# Recognizing a Mixed Acidic and Greasy Helical Surface: A Nanobody Against an OmpR-Type Regulator

Some protein surfaces offer a binder two kinds of chemistry at once. The site considered here, on the transcriptional regulatory protein OmpR from Planctomycetota, was built mostly from helices, with a short loop alongside. Acidic side chains were interleaved with leucine, isoleucine and valine. A binder therefore had to cover greasy patches without stranding polar groups there, and to answer negative charges without burying charges of its own in the wrong place.

The binder was a nanobody, a single antibody domain that reaches its target mainly through three loops, CDR1 to CDR3. The complexes were modelled and the rankings computed from those models; nothing was measured, and whether any of these designs really binds is unknown.

Target sequence: MVASPSTTYRVLIADDDAGFRETLESILEPHFLTLSVPSAERALEIVEHEPIHLALFDMHMHLLTGLDALRIIQQVRTGLPCILITADLTERLAQEARAAQAYGVLRKPVSRRDLLSEVYTALRDRYHDPNIPCTVS

Starting nanobody sequence: QVQLVQSGGGLVQAGGSLRLSCAASVRISSIDILGWYRQAPGKQRELVADILNDGRTGYADSGKGRFTISRDNAKNTVYLQMNRLKPEDTAVYYCHALIFRGRIISAWGQGTQVTVSS

Computed backbone of the complex, before any changes:
């Protein structure tokens, strides 16, 4: 096979802030197929019907929290890497996220470098794809 | 298989009230989230209100303070009480059910027209 990307990964973004969703999309779209929704409830529907490889959840949404969504996903789709994003990262939240098997937690504001590094590392760890870059410029 | 059958709706003058009803083919205590969405002509379907099985509710800003979602487990029905209706509330309203036990199941009602005249 001629050298080419081995997989185009599909990344789900759930955040009720449209501006922040657009920011995440702009960072991720050059590298991934992105799907974005304004709520955890819509994200759960996407996970059921679309081949999602990684999910990003804002912690605070209007009904279900990002942590709620993470716990539900681990019951229905074990092993999907999920990253929480929050303005209010505390040691207690980090412990709860770890107990719920989150891949990671990112504090807002999120830099392009940190977001891409965390996403690529999660995908490499989960899917063992040798074509995933080791460093992000 | 979850079926949702809606009733209510119709034409009402601005300032008036309507109650939408949605009956489920399964016990609504087994549905994790029940909600109401609406779609005006030329617009995307948008959330109006939803209610989690534990009683937590969420409301979109457009109806906050005027709309109330509730559930009646005995009647197997979810309601949307809409007060102080405005012409911009004119839309087709849809009931929605989400279950996330085992697998994720989503179901929609057939839609009901609400028309608010000035």
């Amino acid at each position: 096979m001629v050298a080419s990307p081995s997989t185009t990964y599909r990344v789900l973004i759930a955040d009720d802030d449209a501006g922040f969703r657009e920011t995440l999309e702009s960072i991720l779209e050059p590298h991934f197929l992105t799907l974005s929704v304004p709520s955890a409830e819509r994200a759960l529907e996407i996970v059921e019907h679309e081949p999602i490889h990684l999910a990003l959840f804002d912690m605070h949404m209007h009904l279900l929290t990002g942590l709620d969504a993470l716990r539900i996903i681990q019951q229905v789709r074990t092993g999907l890497p999920c990253i929480l994003i929050t303005a209010d990262l505390t040691e207690r939240l980090a412990q709860e996220a770890r107990a719920a098997q989150a891949y990671g937690v990112l504090r807002k504001p999120v830099s392009r470098r940190d977001l891409l590094s965390e996403v690529y590392t999660a995908l490499r760890d989960r899917y063992h794809d040798p074509n995933i870059p080791c460093t992000v410029s | 298989q979850v079926q949702l059958v809606q009733s209510g709706g119709g034409l009402v003058q601005a300032g008036g009230s309507l109650r939408l009803s949605c009956a489920a083919s399964v016990r609504i205590s087994s549905i994790d989230i029940l909600g109401w969405y609406r779609q005006a002509p030329g617009k995307q379907r948008e959330l109006v209100a939803d209610i989690l099985n534990d009683g937590r509710t969420g409301y979109a800003d457009s109806g906050k303070g005027r709309f109330t979602i509730s559930r009646d487990n005995a009647k197997n029905t979810v309601y949307l009480q809409m007060n102080r209706l405005k012409p911009e509330d004119t839309a087709v309203y849809y009931c929605h059910a989400l279950i996330f036990r085992g697998r994720i199941i989503s179901a929609w009602g057939q839609g009901t027209q609400v028309t608010v005249s000035s």

Residues are numbered sequentially along each chain, not by an antibody scheme.

In the starting model, CDR3 supplied much of the contact. The binder's Phe100 lay against the target's Leu44 and Ile72, while Ile104 covered Leu44, Glu48 and Val76. Leu98 met Glu41 and Glu45, His96 and Ser106 hydrogen-bonded to Glu45, and Arg103 formed a salt bridge with Glu48. From CDR1, Ile33 touched Glu41, Leu63 and Leu64. In CDR2, Leu52 covered Leu63 and Leu64, Arg56 paired with Asp68, and Asp50 hydrogen-bonded to His62 despite sitting near the like-charged Glu41. Framework residue Leu47 also rested on His62.

Each design below carried one mutation and was compared with the template, meaning the best-ranked design up to that point.

## F100Y

The mutation F100Y, in CDR3, ranked worse than the template, which was kept. Phe100 had rested on the target's Leu44 and Ile72, a wholly nonpolar pair. Tyr100 could not be placed with confidence, so its new contacts are unknown. Tyrosine keeps the aromatic ring but adds a hydroxyl, and a likely reason for the predicted loss is the cost of bringing that polar group to a greasy surface.

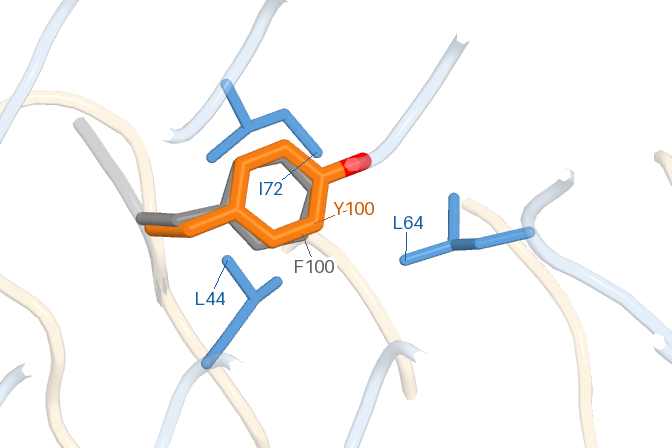
Close-up of F100Y near the target's Leu44, Leu64 and Ile72, with the old side chain in gray, the new one in orange and the target's residues in blue. Throughout, dashed lines are the polar contacts of just the one model drawn; a bond that most other predictions lack is treated as absent in the text.

## I104Y

I104Y, further along CDR3, was predicted to weaken binding by a large margin, and the template stayed unchanged. Ile104 had packed against the target's Leu44, Glu48 and Val76, and its backbone had hydrogen-bonded to Glu48. The model gave no dependable position for Tyr104. The larger, partly polar side chain may simply have been a poor fit for a place that had held a compact aliphatic one.

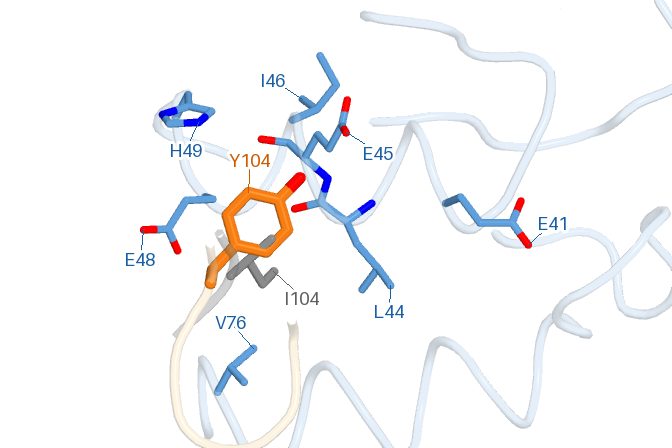
Close-up of I104Y, with the variant laid onto the earlier design's pose, beside target residues including Leu44, Glu48 and Val76.

## F100L

F100L came out far behind the template in the prediction and was not carried forward. The mutation returned to the CDR3 residue facing the target's Leu44 and Ile72, this time keeping it nonpolar but removing the ring. Leu100 was not placed reliably either. Since leucine is as greasy as the site would seem to ask, the loss suggests that the breadth of the aromatic ring mattered here, not just its hydrophobicity.

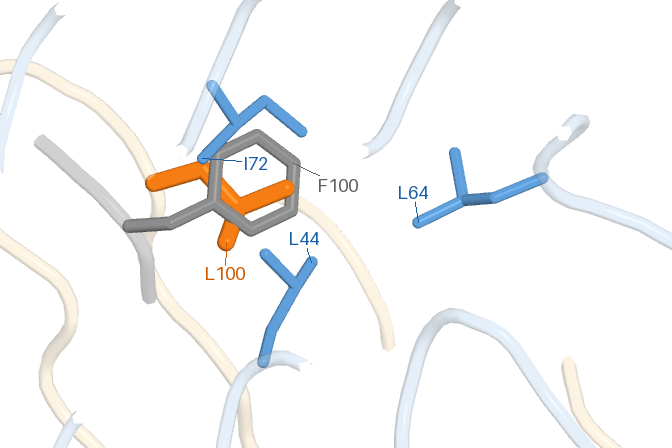
Close-up of F100L near the target's Leu44, Leu64 and Ile72.

## I33Y

With I33Y, in CDR1, the design ranked better than the template and replaced it. Ile33 had touched the target's Glu41, Leu63 and Leu64. Tyr33 kept the contacts with Glu41 and Leu63 but gave up the one with Leu64, so the gain did not come from touching more residues. Tyrosine pairs a ring with a polar hydroxyl, which plausibly suits a spot where an acid and a leucine lie side by side.

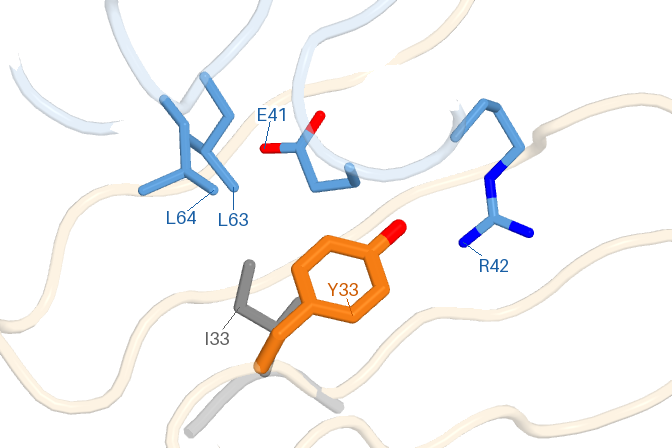
Close-up of I33Y near the target's Glu41, Arg42, Leu63 and Leu64.

## I104R

Predicted affinity was much lower for I104R, and the template with Tyr33 was retained. At this CDR3 position, Ile104 still covered the target's Leu44, Glu48 and Val76, with its backbone hydrogen-bonded to Glu48. An arginine might have been expected to pair with that glutamate, but the model showed no trustworthy placement for Arg104. The probable difficulty was a long, charged side chain set against Leu44 and Val76.

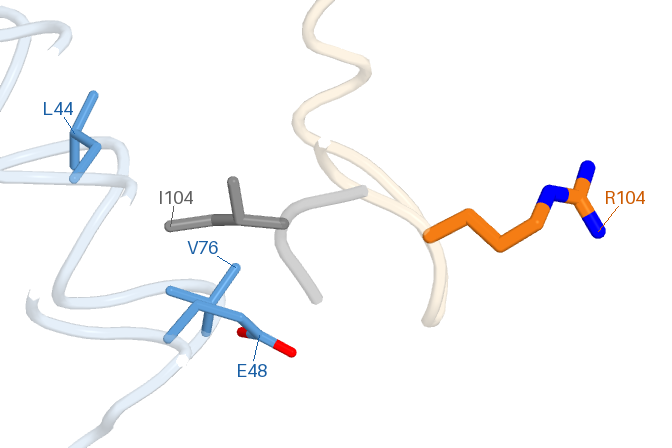
Close-up of I104R, with the variant laid onto the earlier design's pose, beside the target's Leu44, Glu48 and Val76.

## R56Y

R56Y, in CDR2, led to a large predicted loss, so the template was kept. Arg56 had formed a salt bridge with the target's Asp68, and its side chain had hydrogen-bonded to the backbone of Leu63. Tyr56 packed on His62 instead. The whole pose shifted, and Tyr33 lost its contacts with Glu41 and Leu63, as did Leu47 with His62. Tyrosine carries no positive charge to answer Asp68, which probably accounts for at least part of the decline.

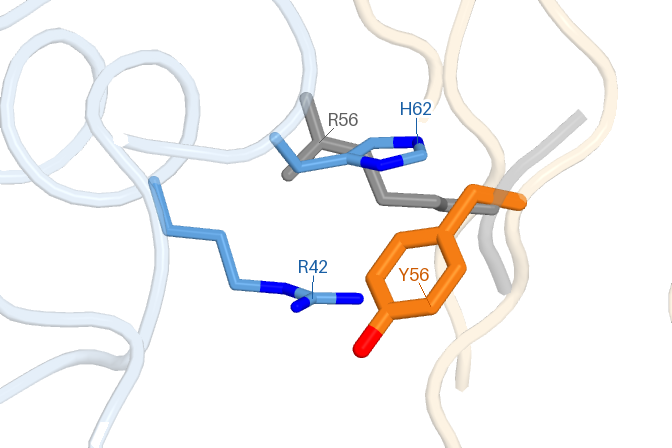
Close-up of R56Y, with the old binder laid onto the new pose, near the target's Arg42 and His62.

## G58E

The mutation G58E, also in CDR2, fell far behind the template in the ranking and was set aside. Gly58, having no side chain, had only grazed the target's His62 and Leu63. Glu58 packed on both, yet the added contact brought no predicted benefit. One plausible reason is that a charged group was poorly matched to the nonpolar Leu63.

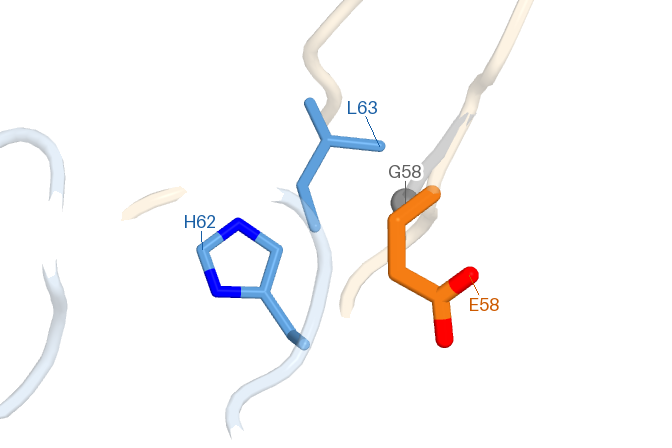
Close-up of G58E near the target's His62 and Leu63.

## L98N

L98N, in CDR3, was predicted to weaken binding greatly, leaving the template in place. In the template, Leu98 packed on the target's Glu41. Asn98 exchanged that contact for a hydrogen bond to Glu45. The new bond evidently did not compensate in the prediction, perhaps because asparagine gave up the hydrophobic cover that leucine had provided.

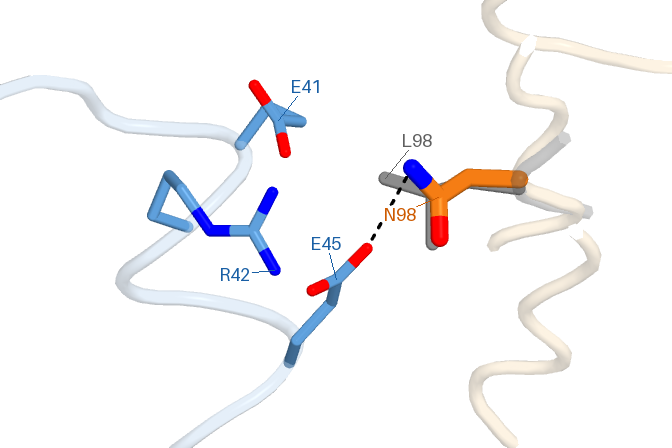
Close-up of L98N near the target's Glu41, Arg42 and Glu45.

## G58F

G58F ranked better than the template and became the new one. Where Gly58 had barely met the target's His62 and Leu63, Phe58 packed on His62. Elsewhere, Ile104 gained a contact with Val47 but lost its backbone hydrogen bond to Glu48, and the framework's Trp108 came to rest on Glu45. A large, uncharged aromatic probably suited the neighboring histidine ring, although the distant changes may also have contributed to the predicted gain.

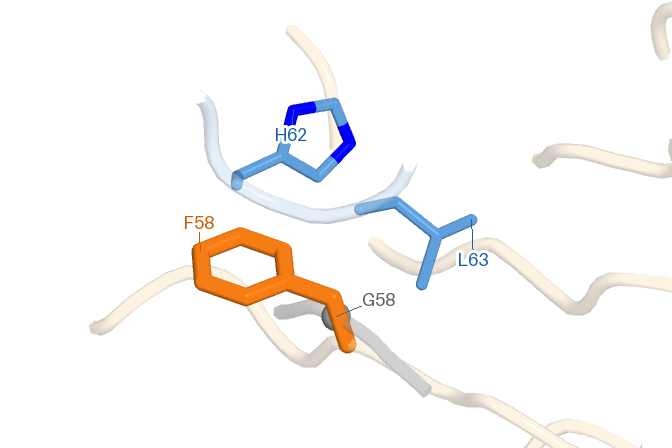
Close-up of G58F near the target's His62 and Leu63.

## I104L

I104L came out ahead in the prediction and was carried forward as the template. Leu104 touched the same target residues as Ile104 had: Leu44, Val47, Glu48 and Val76. Nearby, Leu98 gained a contact with Leu44, while Ser106 lost its hydrogen bond to Glu45. Leucine and isoleucine are equal in size and similarly greasy, so the difference may lie in how their branches fitted; the contact pattern alone does not settle it.

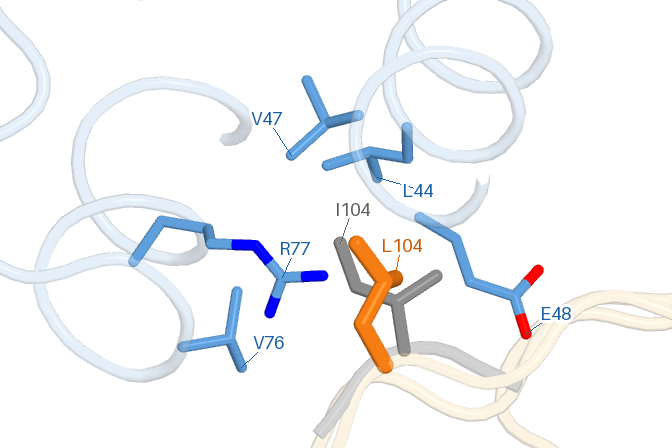
Close-up of I104L near the target's Leu44, Val47, Glu48, Val76 and Arg77.

## F100I

Placing isoleucine at CDR3 position 100, F100I ranked far worse, and the template was unchanged. Phe100 by now packed on the target's Leu44, Leu64 and Ile72. Ile100 had no reliable modelled position. Like leucine before it, isoleucine is nonpolar but lacks a ring, and its large predicted loss fits the idea that this patch called for a flat aromatic surface.

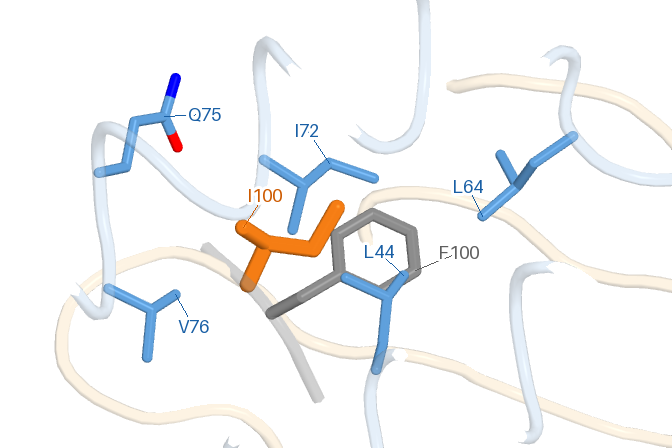
Close-up of F100I near target residues including Leu44, Leu64 and Ile72.

## L98S

L98S brought another large predicted loss at CDR3 position 98, and the template was retained. Leu98 had been packing on the target's Glu41 and Leu44. Ser98 was not confidently placed, so nothing certain can be said of its contacts. Serine is both smaller and more polar than leucine, and the likely cost was lost hydrophobic cover, in keeping with the result for asparagine.

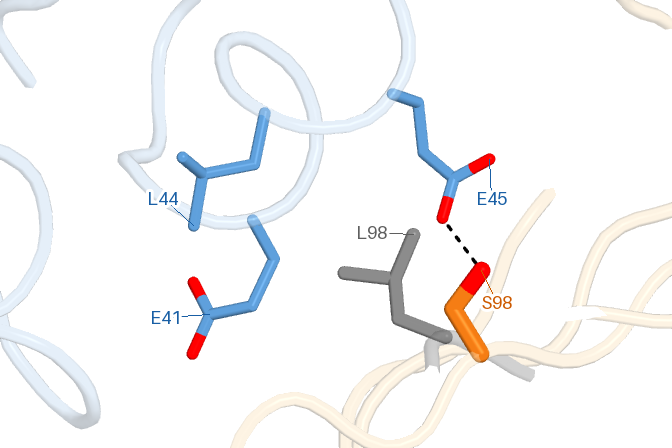
Close-up of L98S near the target's Glu41, Leu44 and Glu45.

## L52M

The CDR2 mutation L52M ranked worse than the template, which stayed as it was. Met52 packed on the target's Leu63 and Leu64, just as Leu52 had. The visible difference lay elsewhere: Arg56 no longer formed its salt bridge with Asp68. Methionine is more flexible than leucine and may have settled less well, but whether it caused the loss of that salt bridge is unclear.

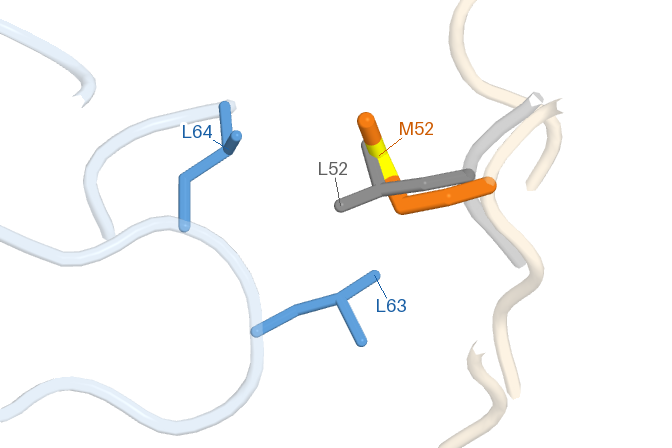
Close-up of L52M near the target's Leu63 and Leu64.

## L104F

For L104F, in CDR3, predicted affinity was far lower, and Leu104 was kept in the template. Phe104 still packed on the target's Leu44, Glu48 and Val76 but lost Val47. Other contacts went too: Asp50 with His62, Leu98 with Leu44, and Ser106 with Glu45. The bulkier ring was probably too large to be accommodated without disturbing its neighbors.

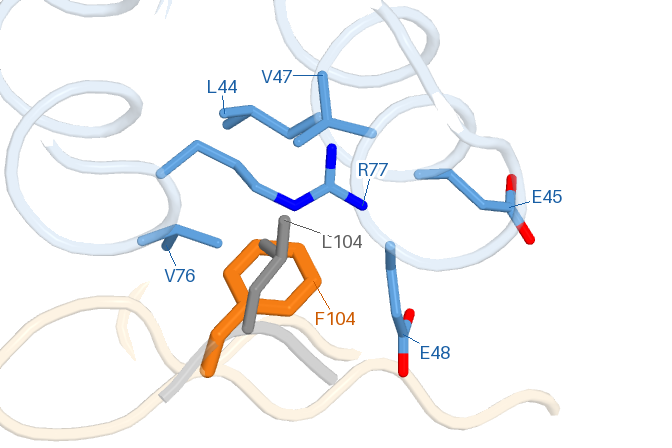
Close-up of L104F near target residues including Leu44, Val47, Glu48 and Val76.

## I51P

I51P, in CDR2, was predicted to be much the weaker binder, and the template was not replaced. Ile51 had only brushed the target's Leu63, so lost contact hardly explains so large a drop. Pro51 was not placed with confidence. Proline restricts the backbone, and the harm may have come through the shape of the loop, which also carried Leu52 and Arg56.

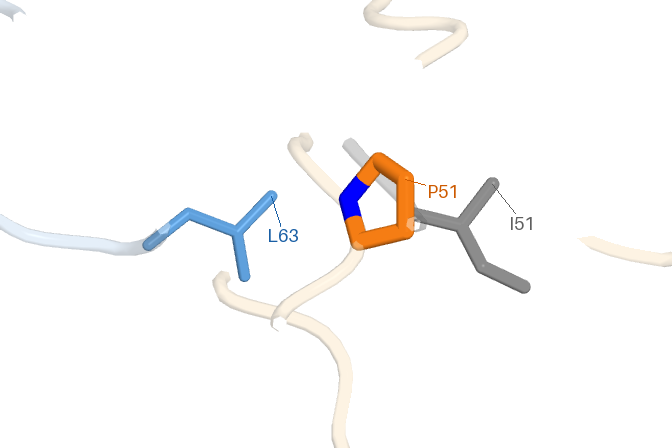
Close-up of I51P, with the variant laid onto the earlier design's pose, beside the target's Leu63.

## The resulting design

The best-ranked design combined I33Y, G58F and I104L. It ranked far better than the starting nanobody, and its interface was modelled with confidence, though its binding remains a prediction.

Final nanobody sequence: QVQLVQSGGGLVQAGGSLRLSCAASVRISSIDYLGWYRQAPGKQRELVADILNDGRTFYADSGKGRFTISRDNAKNTVYLQMNRLKPEDTAVYYCHALIFRGRLISAWGQGTQVTVSS

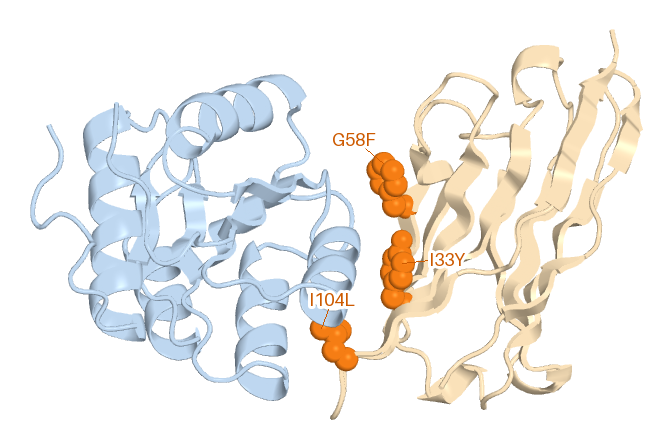
The whole final complex, with the target in pale blue, the binder in pale orange and the side chains that differ from the start as orange spheres.

## What this target wants from a binder

The predictions favor a greasy CDR3 core with a distinct shape at each position. Position 100, over the target's Leu44, Leu64 and Ile72, favored phenylalanine: tyrosine was worse, and leucine and isoleucine were far worse. Position 104, facing Leu44, Val47, Glu48 and Val76, favored leucine over isoleucine, with tyrosine, phenylalanine and arginine all much poorer. Position 98, near Glu41 and Leu44, favored leucine over the polar asparagine and serine.

Around this core, the predictions favor side chains matched to more mixed surroundings. Tyrosine suited position 33, beside Glu41 and Leu63. Phenylalanine suited position 58, next to His62, where glutamate did not. Arginine at 56 answered Asp68 and also bonded to the backbone of Leu63; tyrosine was a poor substitute. Leucine at 52 was preferred to methionine over Leu63 and Leu64, for reasons less clear. Proline at 51 is best avoided, even though that residue hardly touched the target.

The broader lesson is that more contact did not always mean a better predicted binder. Glu58 added contacts and Asn98 added a hydrogen bond, yet both designs ranked far worse. For this surface, the predictions favor matching size and polarity at each position over simply adding new interactions.